Q: The target is a Campylobacterales transposase IS110-like N-terminal domain-containing protein, possibly just one domain of it: MINCIGLDISKKLIAVHIPINKTNIEIENNLKGIKGLYSKLNKLYKKSINNLVYIFEPTGNYSFALTKFCNEKKIKCFMINPKQFLNFSKALGQRNKTNLIDA

The starting antibody Fv is: VH: QVQLVESGGGLVKPGGSLRLSCAASGFTFSRQNMNWVRQAPGKGLEWVGRIGTALDNYTTDHAAPVKGRFAISRDDSENTLYLQMNSLKTEDTAVYYCTTIFFRLFGDDLKISSVWGQGTMVTVSS VL: DIQMTQSPSSLSASVGDRVTITCRAGQSISYPLNWYQQKPGKAPKLLIYANDKLQSGVPSRFSGSGSGTDFTLTISSLQREDFATYYCQQLGDKWSFGGGTKVEIK

The predicted pose of the binder on its target:
């Protein structure tokens, strides 16, 4: 199943929405914070970690560290504007529920 | 420096309406889920509801006793949380708090803090 | 909706006593459980988060334990400033609080 993680990137911080437990976490916008987030998500999602999708609006230089990390870890990223985020997340959420029922 | 300030409480008759406000400062309001919690005089804490952020389309949840009567909204440009209370009953008499929980990850080290306002008193009486 | 049953509803204790307060969830939970202290006229203060983690600035005489359905707050040696009301809180989709435990001077 596909698990969407919402990220709102600023200069020093990234706000992260984790839908599985409806938790918002704040991390540092640097490699240490981004690695720490991945480590936490790995513990939370365990084997489902390979089905994570990061969703954020590109913010130029502020998104560089996150994008580089995603490329290195082969994390699927979707860079969308805020208008599209809600529809995209809903569509993925409904597909996840359908896949769970069919499995 | 992180602060939440409730306002708009007062005396209202049963069946009436009242709108509470919560002014936030010292943090990025638009990225935090926000909650209302109430406490009747001499009683325990009761969760009233939650509103999410733009990332989840401002989804709301409410406790059963207030569902359909209370509505939670927010204005991220004004850093303000609202509680619209309609069809008020005497059992809605309480101090109303706005509150949030911060989850901050420093490397692998998770820190949690909570922030509460001072509360605003709502009295529903004939 | 997950009901939290907190016991006792009140207790009397002396300075130096060991105090134990329990919360029971109506069903097994994997959500974090928090403990708050509230003094009259004040907003609740977070003491313990995620079952057993001590909030910064909270004295080490406070400790939390438990998982699943049964959770405990312990004060190992009660101090004068610990006379207050204590609440558990589960952090599921819908929050719920225990009914509270008032700790009074004996």
């Amino acid at each position: 199943m596909i698990n969407c993680i919402g990220l709102d990137i600023s200069k020093k911080l990234i706000a992260v929405h984790i839908p599985i437990n409806k938790t918002n976490i704040e991390i540092e916008n640097n490699l240490k914070g981004i690695k720490g987030l991945y480590s936490k998500l790995n513990k939370l999602y365990k084997k489902s970690i390979n089905n994570l999708v990061y969703i954020f609006e590109p913010t130029g230089n502020y998104s560089f560290a996150l994008t580089k990390f995603c490329n290195e870890k082969k994390i699927k990223c979707f860079m969308i504007n805020p208008k599209q985020f809600l529809n995209f997340s809903k569509a993925l959420g409904q597909r996840n529920k359908t896949n769970l029922i069919d499995a | 420096q992180v602060q939440l300030v409730e306002s708009g409480g007062g005396l209202v008759k049963p069946g009436g309406s009242l709108r509470l406000s919560c002014a936030a400062s010292g943090f990025t309001f638009s990225r935090q889920n926000m909650n209302w919690v109430r406490q009747a005089p001499g009683k325990g804490l009761e969760w009233v509801g939650r509103i999410g952020t733009a990332l989840d389309n401002y989804t709301t949840d409410h406790a059963a006793p207030v569902k359909g009567r209370f509505a939670i909204s927010r204005d991220d440009s004004e850093n303000t949380l609202y509680l619209q209370m309609n069809s008020l009953k005497t059992e809605d008499t309480a101090v109303y708090y706005c509150t949030t929980i911060f989850f901050r990850l420093f490397g692998d080290d998770l820190k949690i803090s909570s922030v509460w306002g001072q509360g605003t008193m709502v009295t529903v009486s004939s | 909706d997950i009901q939290m049953t907190q016991s006792p509803s009140s207790l009397s204790a002396s300075v130096g006593d060991r105090v134990t307060i329990t919360c029971r969830a109506g069903q097994s939970i994997s959500y974090p459980l928090n403990w708050y202290q509230q003094k009259p006229g004040k907003a609740p203060k977070l003491l313990i988060y995620a079952n057993d983690k001590l909030q910064s600035g909270v004295p080490s005489r406070f400790s939390g334990s438990g998982s699943g359905t049964d959770f405990t707050l312990t004060i190992s040696s009660l101090q004068r400033e610990d006379f207050a009301t204590y609440y558990c809180q589960q952090l599921g989709d819908k929050w719920s609080f225990g009914g509270g435990t008032k700790v009074e001077i004996k």

Where do they meet?

A: The site spans target strands carrying D8, A15, H17, K22 and N24 to E28, and helices carrying K32, G36, S39, K40, F85 and L86. Target residues have no prefix, while H: and L: mark the antibody's heavy and light chains, each numbered sequentially. All structures and effects here are computed, not measured. Each design is compared with the parent, the best one so far.

Q: In CDR-H1, H:R31 lies against A15 and forms a salt bridge with D8. In CDR-H3, H:F106 grazes E28 and K32. Does H:R31->N/H:F106->N gain or lose affinity?

A: It is predicted to lose affinity. H:N31 keeps A15 and hydrogen-bonds to N24 and E26, while H:N106 only brushes K32. The D8 salt bridge disappears, as does one between L:D93 and K22, and the new bonds probably cannot compensate.

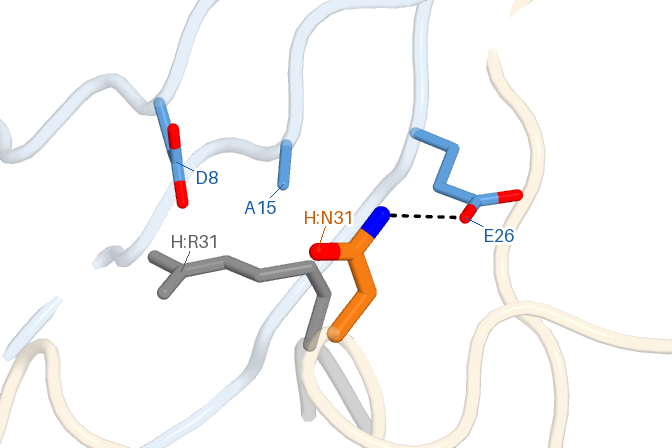
H:R31->N beside D8, A15 and E26, with the old side chain gray, the new one orange and target residues blue. Dashes in these pictures mark polar contacts in a single prediction; the text goes by what most predictions agree on, which may be fewer bonds.

Q: H:L55 in CDR-H2 rests on G6 and H17, and H:R104 in CDR-H3 pairs with E26. Does H:L55->F/H:R104->G compromise recognition?

A: Yes, in the prediction. The phenylalanine reaches further, adding L7, D8, P82 and F85, but glycine gives up the salt bridge and H:N57 leaves L86. Broader packing apparently does not offset those losses.

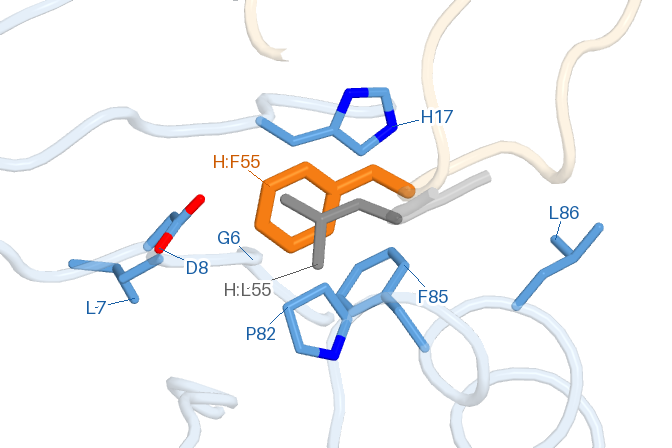
H:L55->F with G6, L7, D8, H17, P82, F85 and L86.

Q: H:N33 in CDR-H1 hydrogen-bonds to N24 and the K22 backbone. H:R50 in CDR-H2 sits near K22, positive beside positive. Would H:N33->P/H:R50->K make binding worse or better?

A: Worse, as modelled. Proline touches N24 without those hydrogen bonds, the lysine finds no stable partner, and H:F103 loses T23. The missing bonds may outweigh any relief from repulsion.

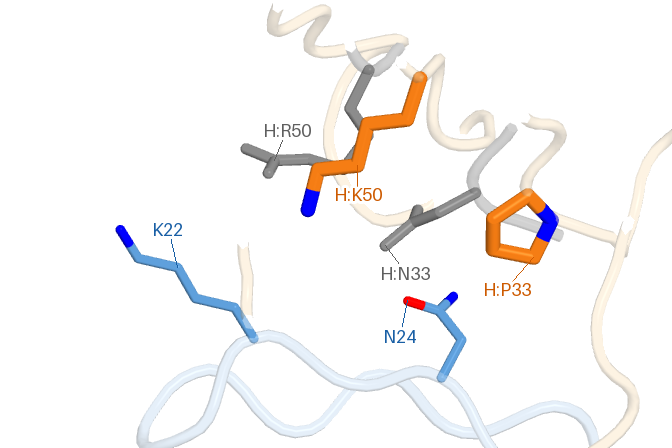
H:N33->P/H:R50->K with K22 and N24.

Q: H:R50->Q/H:F106->E removes that charge near K22 and replaces the ring grazing E28 and K32. Is the target bound more or less avidly?

A: Much less avidly, the prediction suggests. No reliable binding arrangement emerges, so there are no new contacts to read. Glutamate near E28 could be repelled, though that is conjecture.

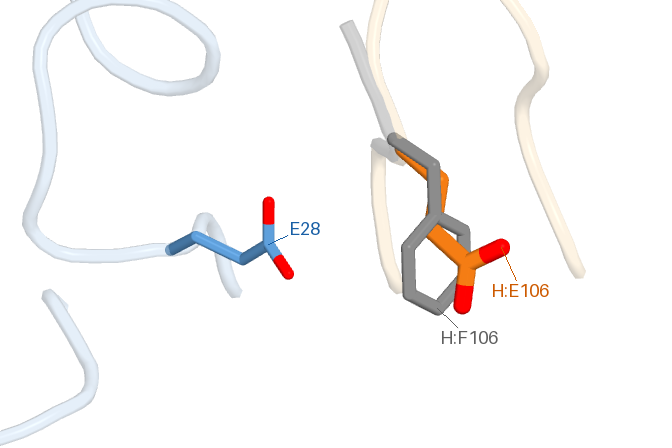
H:F106->E with E28.

Q: Neither H:Q32 in CDR-H1 nor H:S113 in CDR-H3 touches the target consistently. How do you rate H:Q32->Y/H:S113->D?

A: Harmful, by the computation. The tyrosine hydrogen-bonds to E26, the aspartate makes no lasting contact, and H:N57 loses L86. These contacts do not clearly explain the decline.

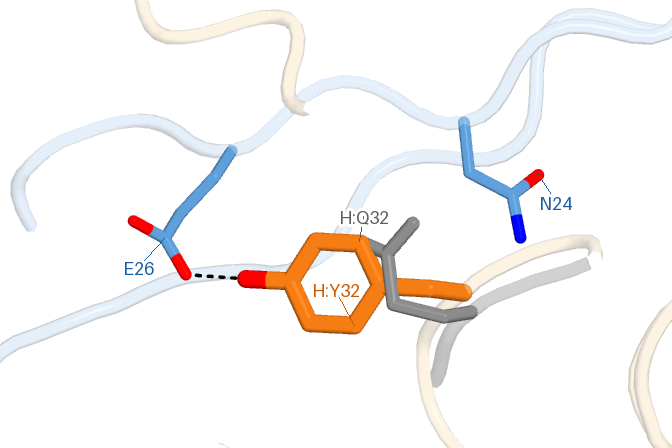
H:Q32->Y with N24 and E26.

Q: H:D108 in CDR-H3 hydrogen-bonds to S39 and pairs with K43, while H:N33 holds K22 and N24. Does H:N33->S/H:D108->G gain or lose affinity?

A: Predicted affinity drops sharply, and the complex cannot be placed with confidence. Serine is shorter than asparagine and glycine has no side chain, so polar anchors on both strand and helix may fail together.

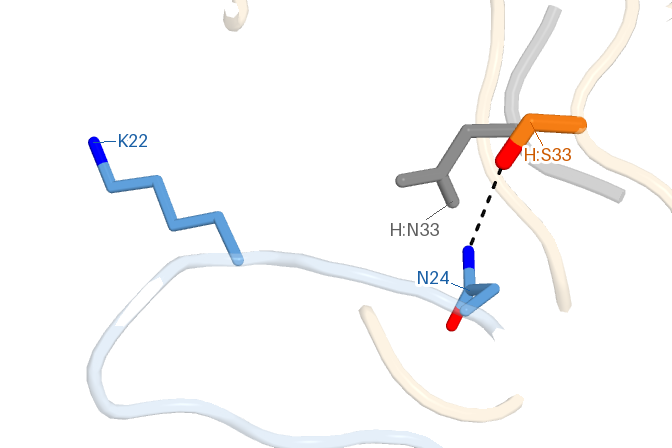
H:N33->S with K22 and N24.

Q: H:N57 in CDR-H2 touches L86. H:L105 in CDR-H3 nestles against I25, I27, G36 and K40, bonding backbone to backbone with E26. Does H:N57->R/H:L105->T compromise recognition?

A: Yes, severely, in the model, which leaves the docking uncertain. Small, polar threonine would probably fill the greasy patch between strand and helix poorly, though the arginine may contribute too.

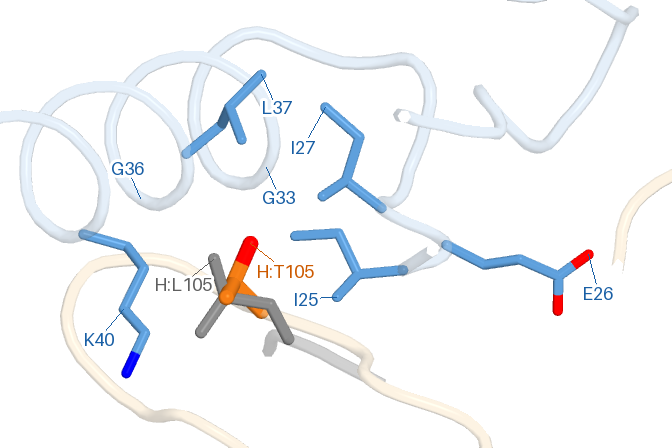
H:L105->T with I25, E26, I27, G33, G36, L37 and K40.

Q: H:R31->A/H:F106->Y changes the arginine on D8 and A15 and the ring near E28 and K32. Would binding be worse or better?

A: Far worse, it is predicted, with no dependable complex. Alanine cannot offer D8 a polar partner, which is a plausible cause, but the tyrosine's effect cannot be separated out.

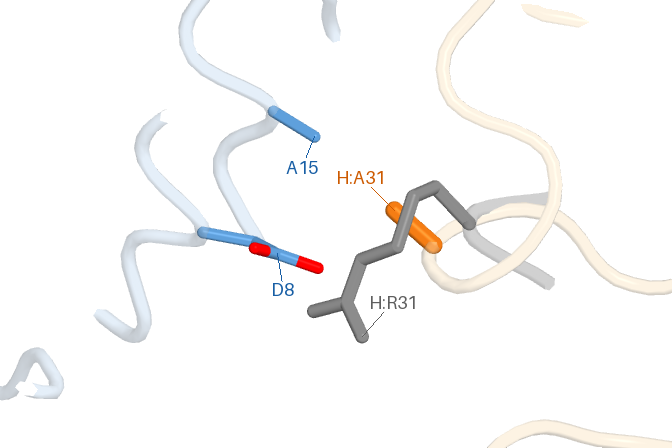
H:R31->A with D8 and A15.

Q: H:L105 covers I25 and I27, and nearby H:G107 skims K32 and G36. After H:L105->V/H:G107->S, is binding more or less avid?

A: Far less avid, computationally, and no convincing fit appears. Valine is hydrophobic but shorter, so leucine's reach may matter. Serine could also crowd the helix or restrict the loop.

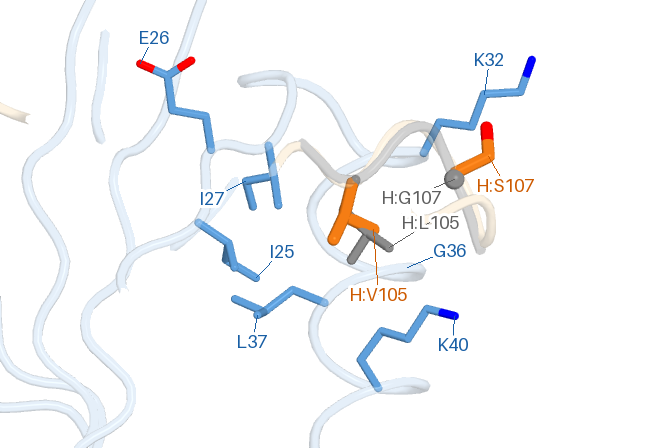
H:L105->V/H:G107->S with I25, E26, I27, K32, G36, L37 and K40.

Q: H:R104 pairs with E26, and H:L110 in CDR-H3 just reaches K40. How do you rate H:R104->T/H:L110->R?

A: Very harmful, by prediction, with the binding geometry unresolved. Removing a positive charge beside E26 and adding one near K40 could both be unfavorable.

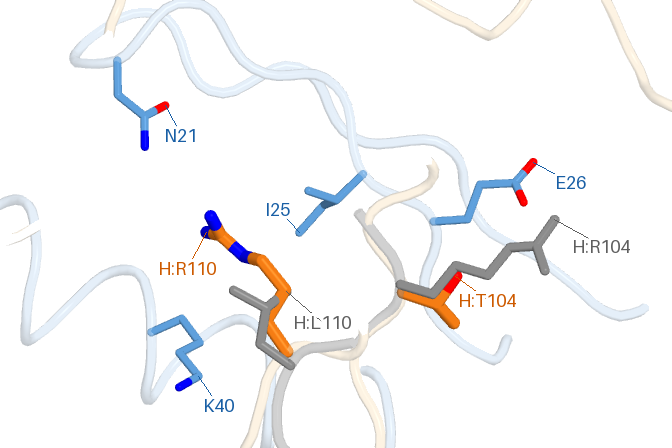
H:R104->T/H:L110->R with N21, I25, E26 and K40.

Q: H:R50 neighbors K22. H:F103 in CDR-H3 lies on T23 and I25, with a backbone bond to E26. Does H:R50->N/H:F103->M gain or lose affinity?

A: It is expected to lose affinity. Methionine preserves those contacts, while H:N50 has no steady partner. L:Y31 gains N21 and H:L55 loses G6. The cause is unclear, but no design replacing H:R50 has helped, despite its apparent repulsion.

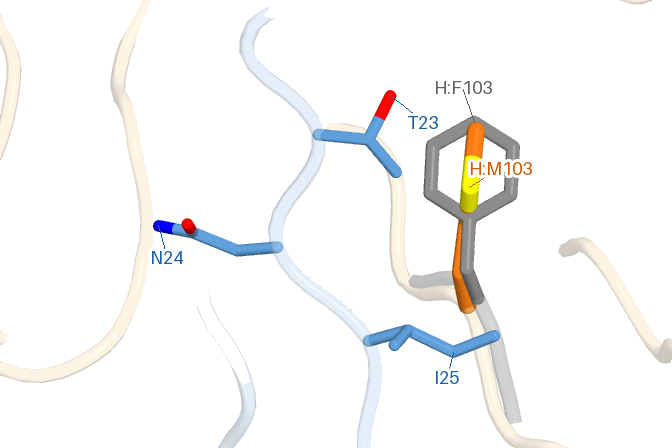
H:F103->M with T23, N24 and I25.

Q: H:R31 engages D8 and A15, whereas H:G52 in CDR-H2 has no regular contact. Does H:R31->H/H:G52->L compromise recognition?

A: No, predicted recognition improves, and this design becomes the parent. Histidine keeps both partners, hydrogen-bonding to D8. Leucine settles against K22, and H:D56 gains a hydrogen bond to H17. D8 may therefore be content with a hydrogen-bond donor, while leucine likely covers the lysine's hydrocarbon stem. Neither mutation can take sole credit.

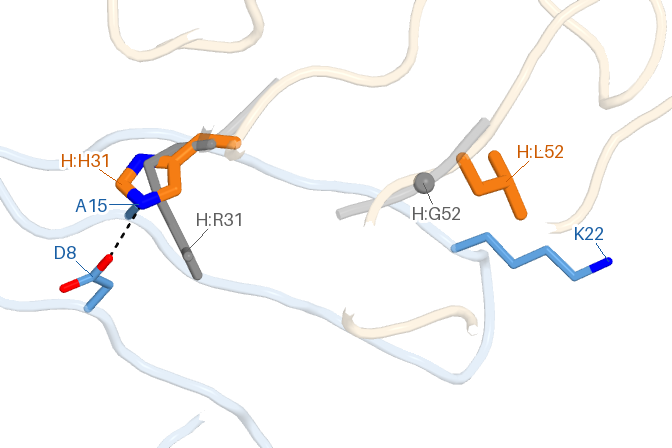
H:R31->H/H:G52->L with D8, A15 and K22.

Q: In this parent, H:Q32 brushes E26 and H:D108 still holds S39 and K43. Would H:Q32->Y/H:D108->L be worse or better?

A: Much worse, as computed. Tyrosine again bonds to E26, but leucine only skims G36 and S39, and the antibody shifts position. Losing the polar hold on the helix is a likely reason.

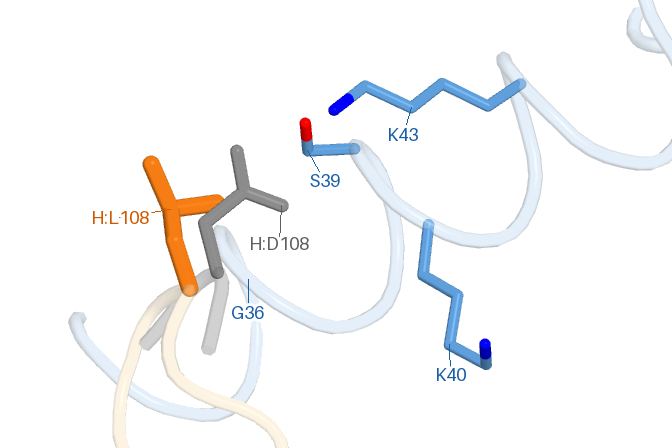
H:D108->L with G36, S39, K40 and K43.

Q: H:N33->D/H:D108->L alters the partner of K22 and N24 along with that of S39 and K43. Is binding more or less avid?

A: Much less avid, the model indicates, and it yields no trustworthy arrangement. Aspartate resembles asparagine in shape but lacks its hydrogen-bond donor, and leucine's side chain cannot hydrogen-bond at all. Either could be responsible.

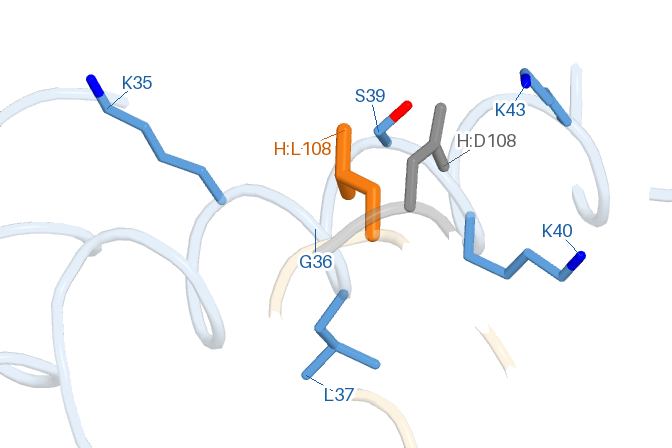
H:D108->L, laid onto the parent's pose, with K35, G36, L37, S39, K40 and K43.

Q: L:Y31 in CDR-L1 has no stable contact in the parent, while H:N33 bonds to K22 and N24. How do you rate H:N33->S/L:Y31->I?

A: Strongly harmful, in the prediction. Neither new residue engages the target steadily, and H:R50 is no longer near K22. The lost asparagine bonds are the simplest explanation, although an indirect light-chain effect remains possible.

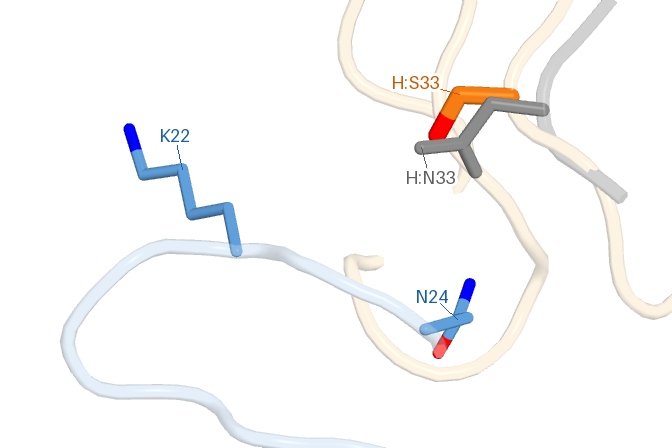
H:N33->S with K22 and N24.

Q: H:R104 now only grazes L13 and E26, and H:N33 retains its hydrogen bonds. Does H:N33->D/H:R104->G gain or lose affinity?

A: It is predicted to lose a great deal, with no credible docking. The missing amide is again a suspect, and glycine may also loosen CDR-H3.

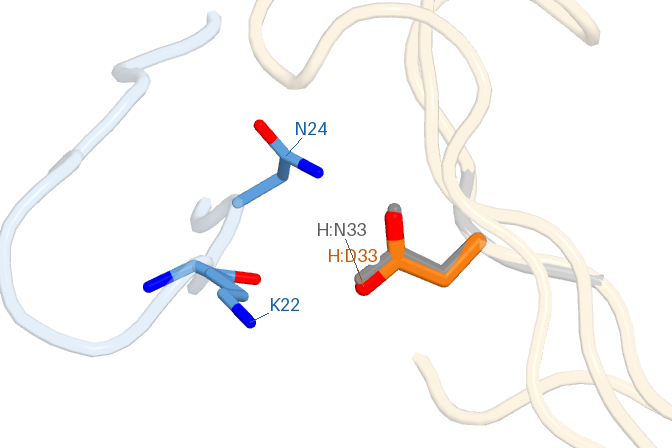
H:N33->D, laid onto the parent's pose, with K22 and N24.

Q: H:L55 now rests on H17 and F85, and H:S113 has no consistent contact. Does H:L55->A/H:S113->D compromise recognition?

A: No, modelled recognition improves, so both mutations are kept. Alanine still meets H17 and F85, the aspartate has no steady partner, and the antibody repositions. A smaller side chain may allow better seating, but the contacts do not establish that. H:S113->D also appeared in a losing design, so its role is uncertain.

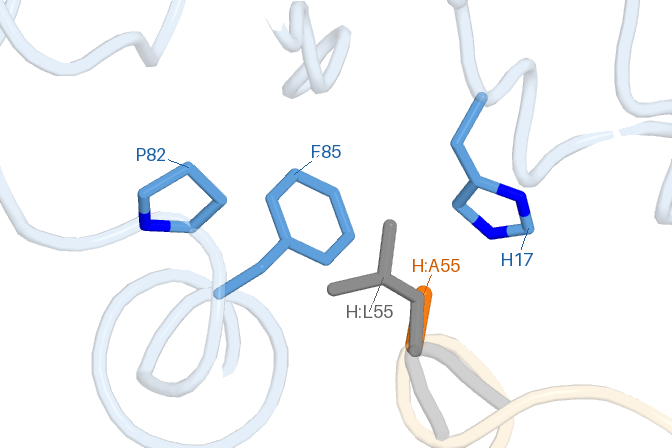
H:L55->A with H17, P82 and F85.

Q: Which design is best overall?

A: The one carrying H:R31->H/H:G52->L/H:L55->A/H:S113->D. It is predicted to bind far better than the start, with moderate confidence in its interface: VH: QVQLVESGGGLVKPGGSLRLSCAASGFTFSHQNMNWVRQAPGKGLEWVGRILTAADNYTTDHAAPVKGRFAISRDDSENTLYLQMNSLKTEDTAVYYCTTIFFRLFGDDLKIDSVWGQGTMVTVSS VL: DIQMTQSPSSLSASVGDRVTITCRAGQSISYPLNWYQQKPGKAPKLLIYANDKLQSGVPSRFSGSGSGTDFTLTISSLQREDFATYYCQQLGDKWSFGGGTKVEIK

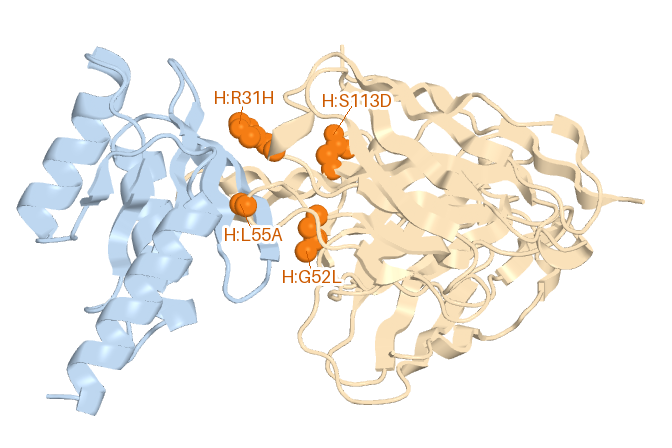
The whole final complex, with the target pale blue, the binder pale orange and side chains that differ from the start as orange spheres.

Q: What does this target want from a binder?

A: The predictions favor a CDR-H3 laid along the target strand, with H:F103 and H:L105 bonding to the E26 backbone and a full-length leucine covering I25 and I27. Around that core, they favor an amide at H:N33 for K22 and N24, a positive H:R104 for E26, an acidic H:D108 by S39, and L:D93 opposite K22. The best design adds histidine for D8, leucine against K22 and a small alanine by H17 and F85.

They disfavor shortening H:L105, stripping the polar groups from H:N33 or H:D108, leaving D8 without a partner, and replacing H:R50 or H:F106 in the combinations tried. Extra contacts alone are no guarantee of improvement. Because every design pairs mutations, these preferences for individual positions remain inferences.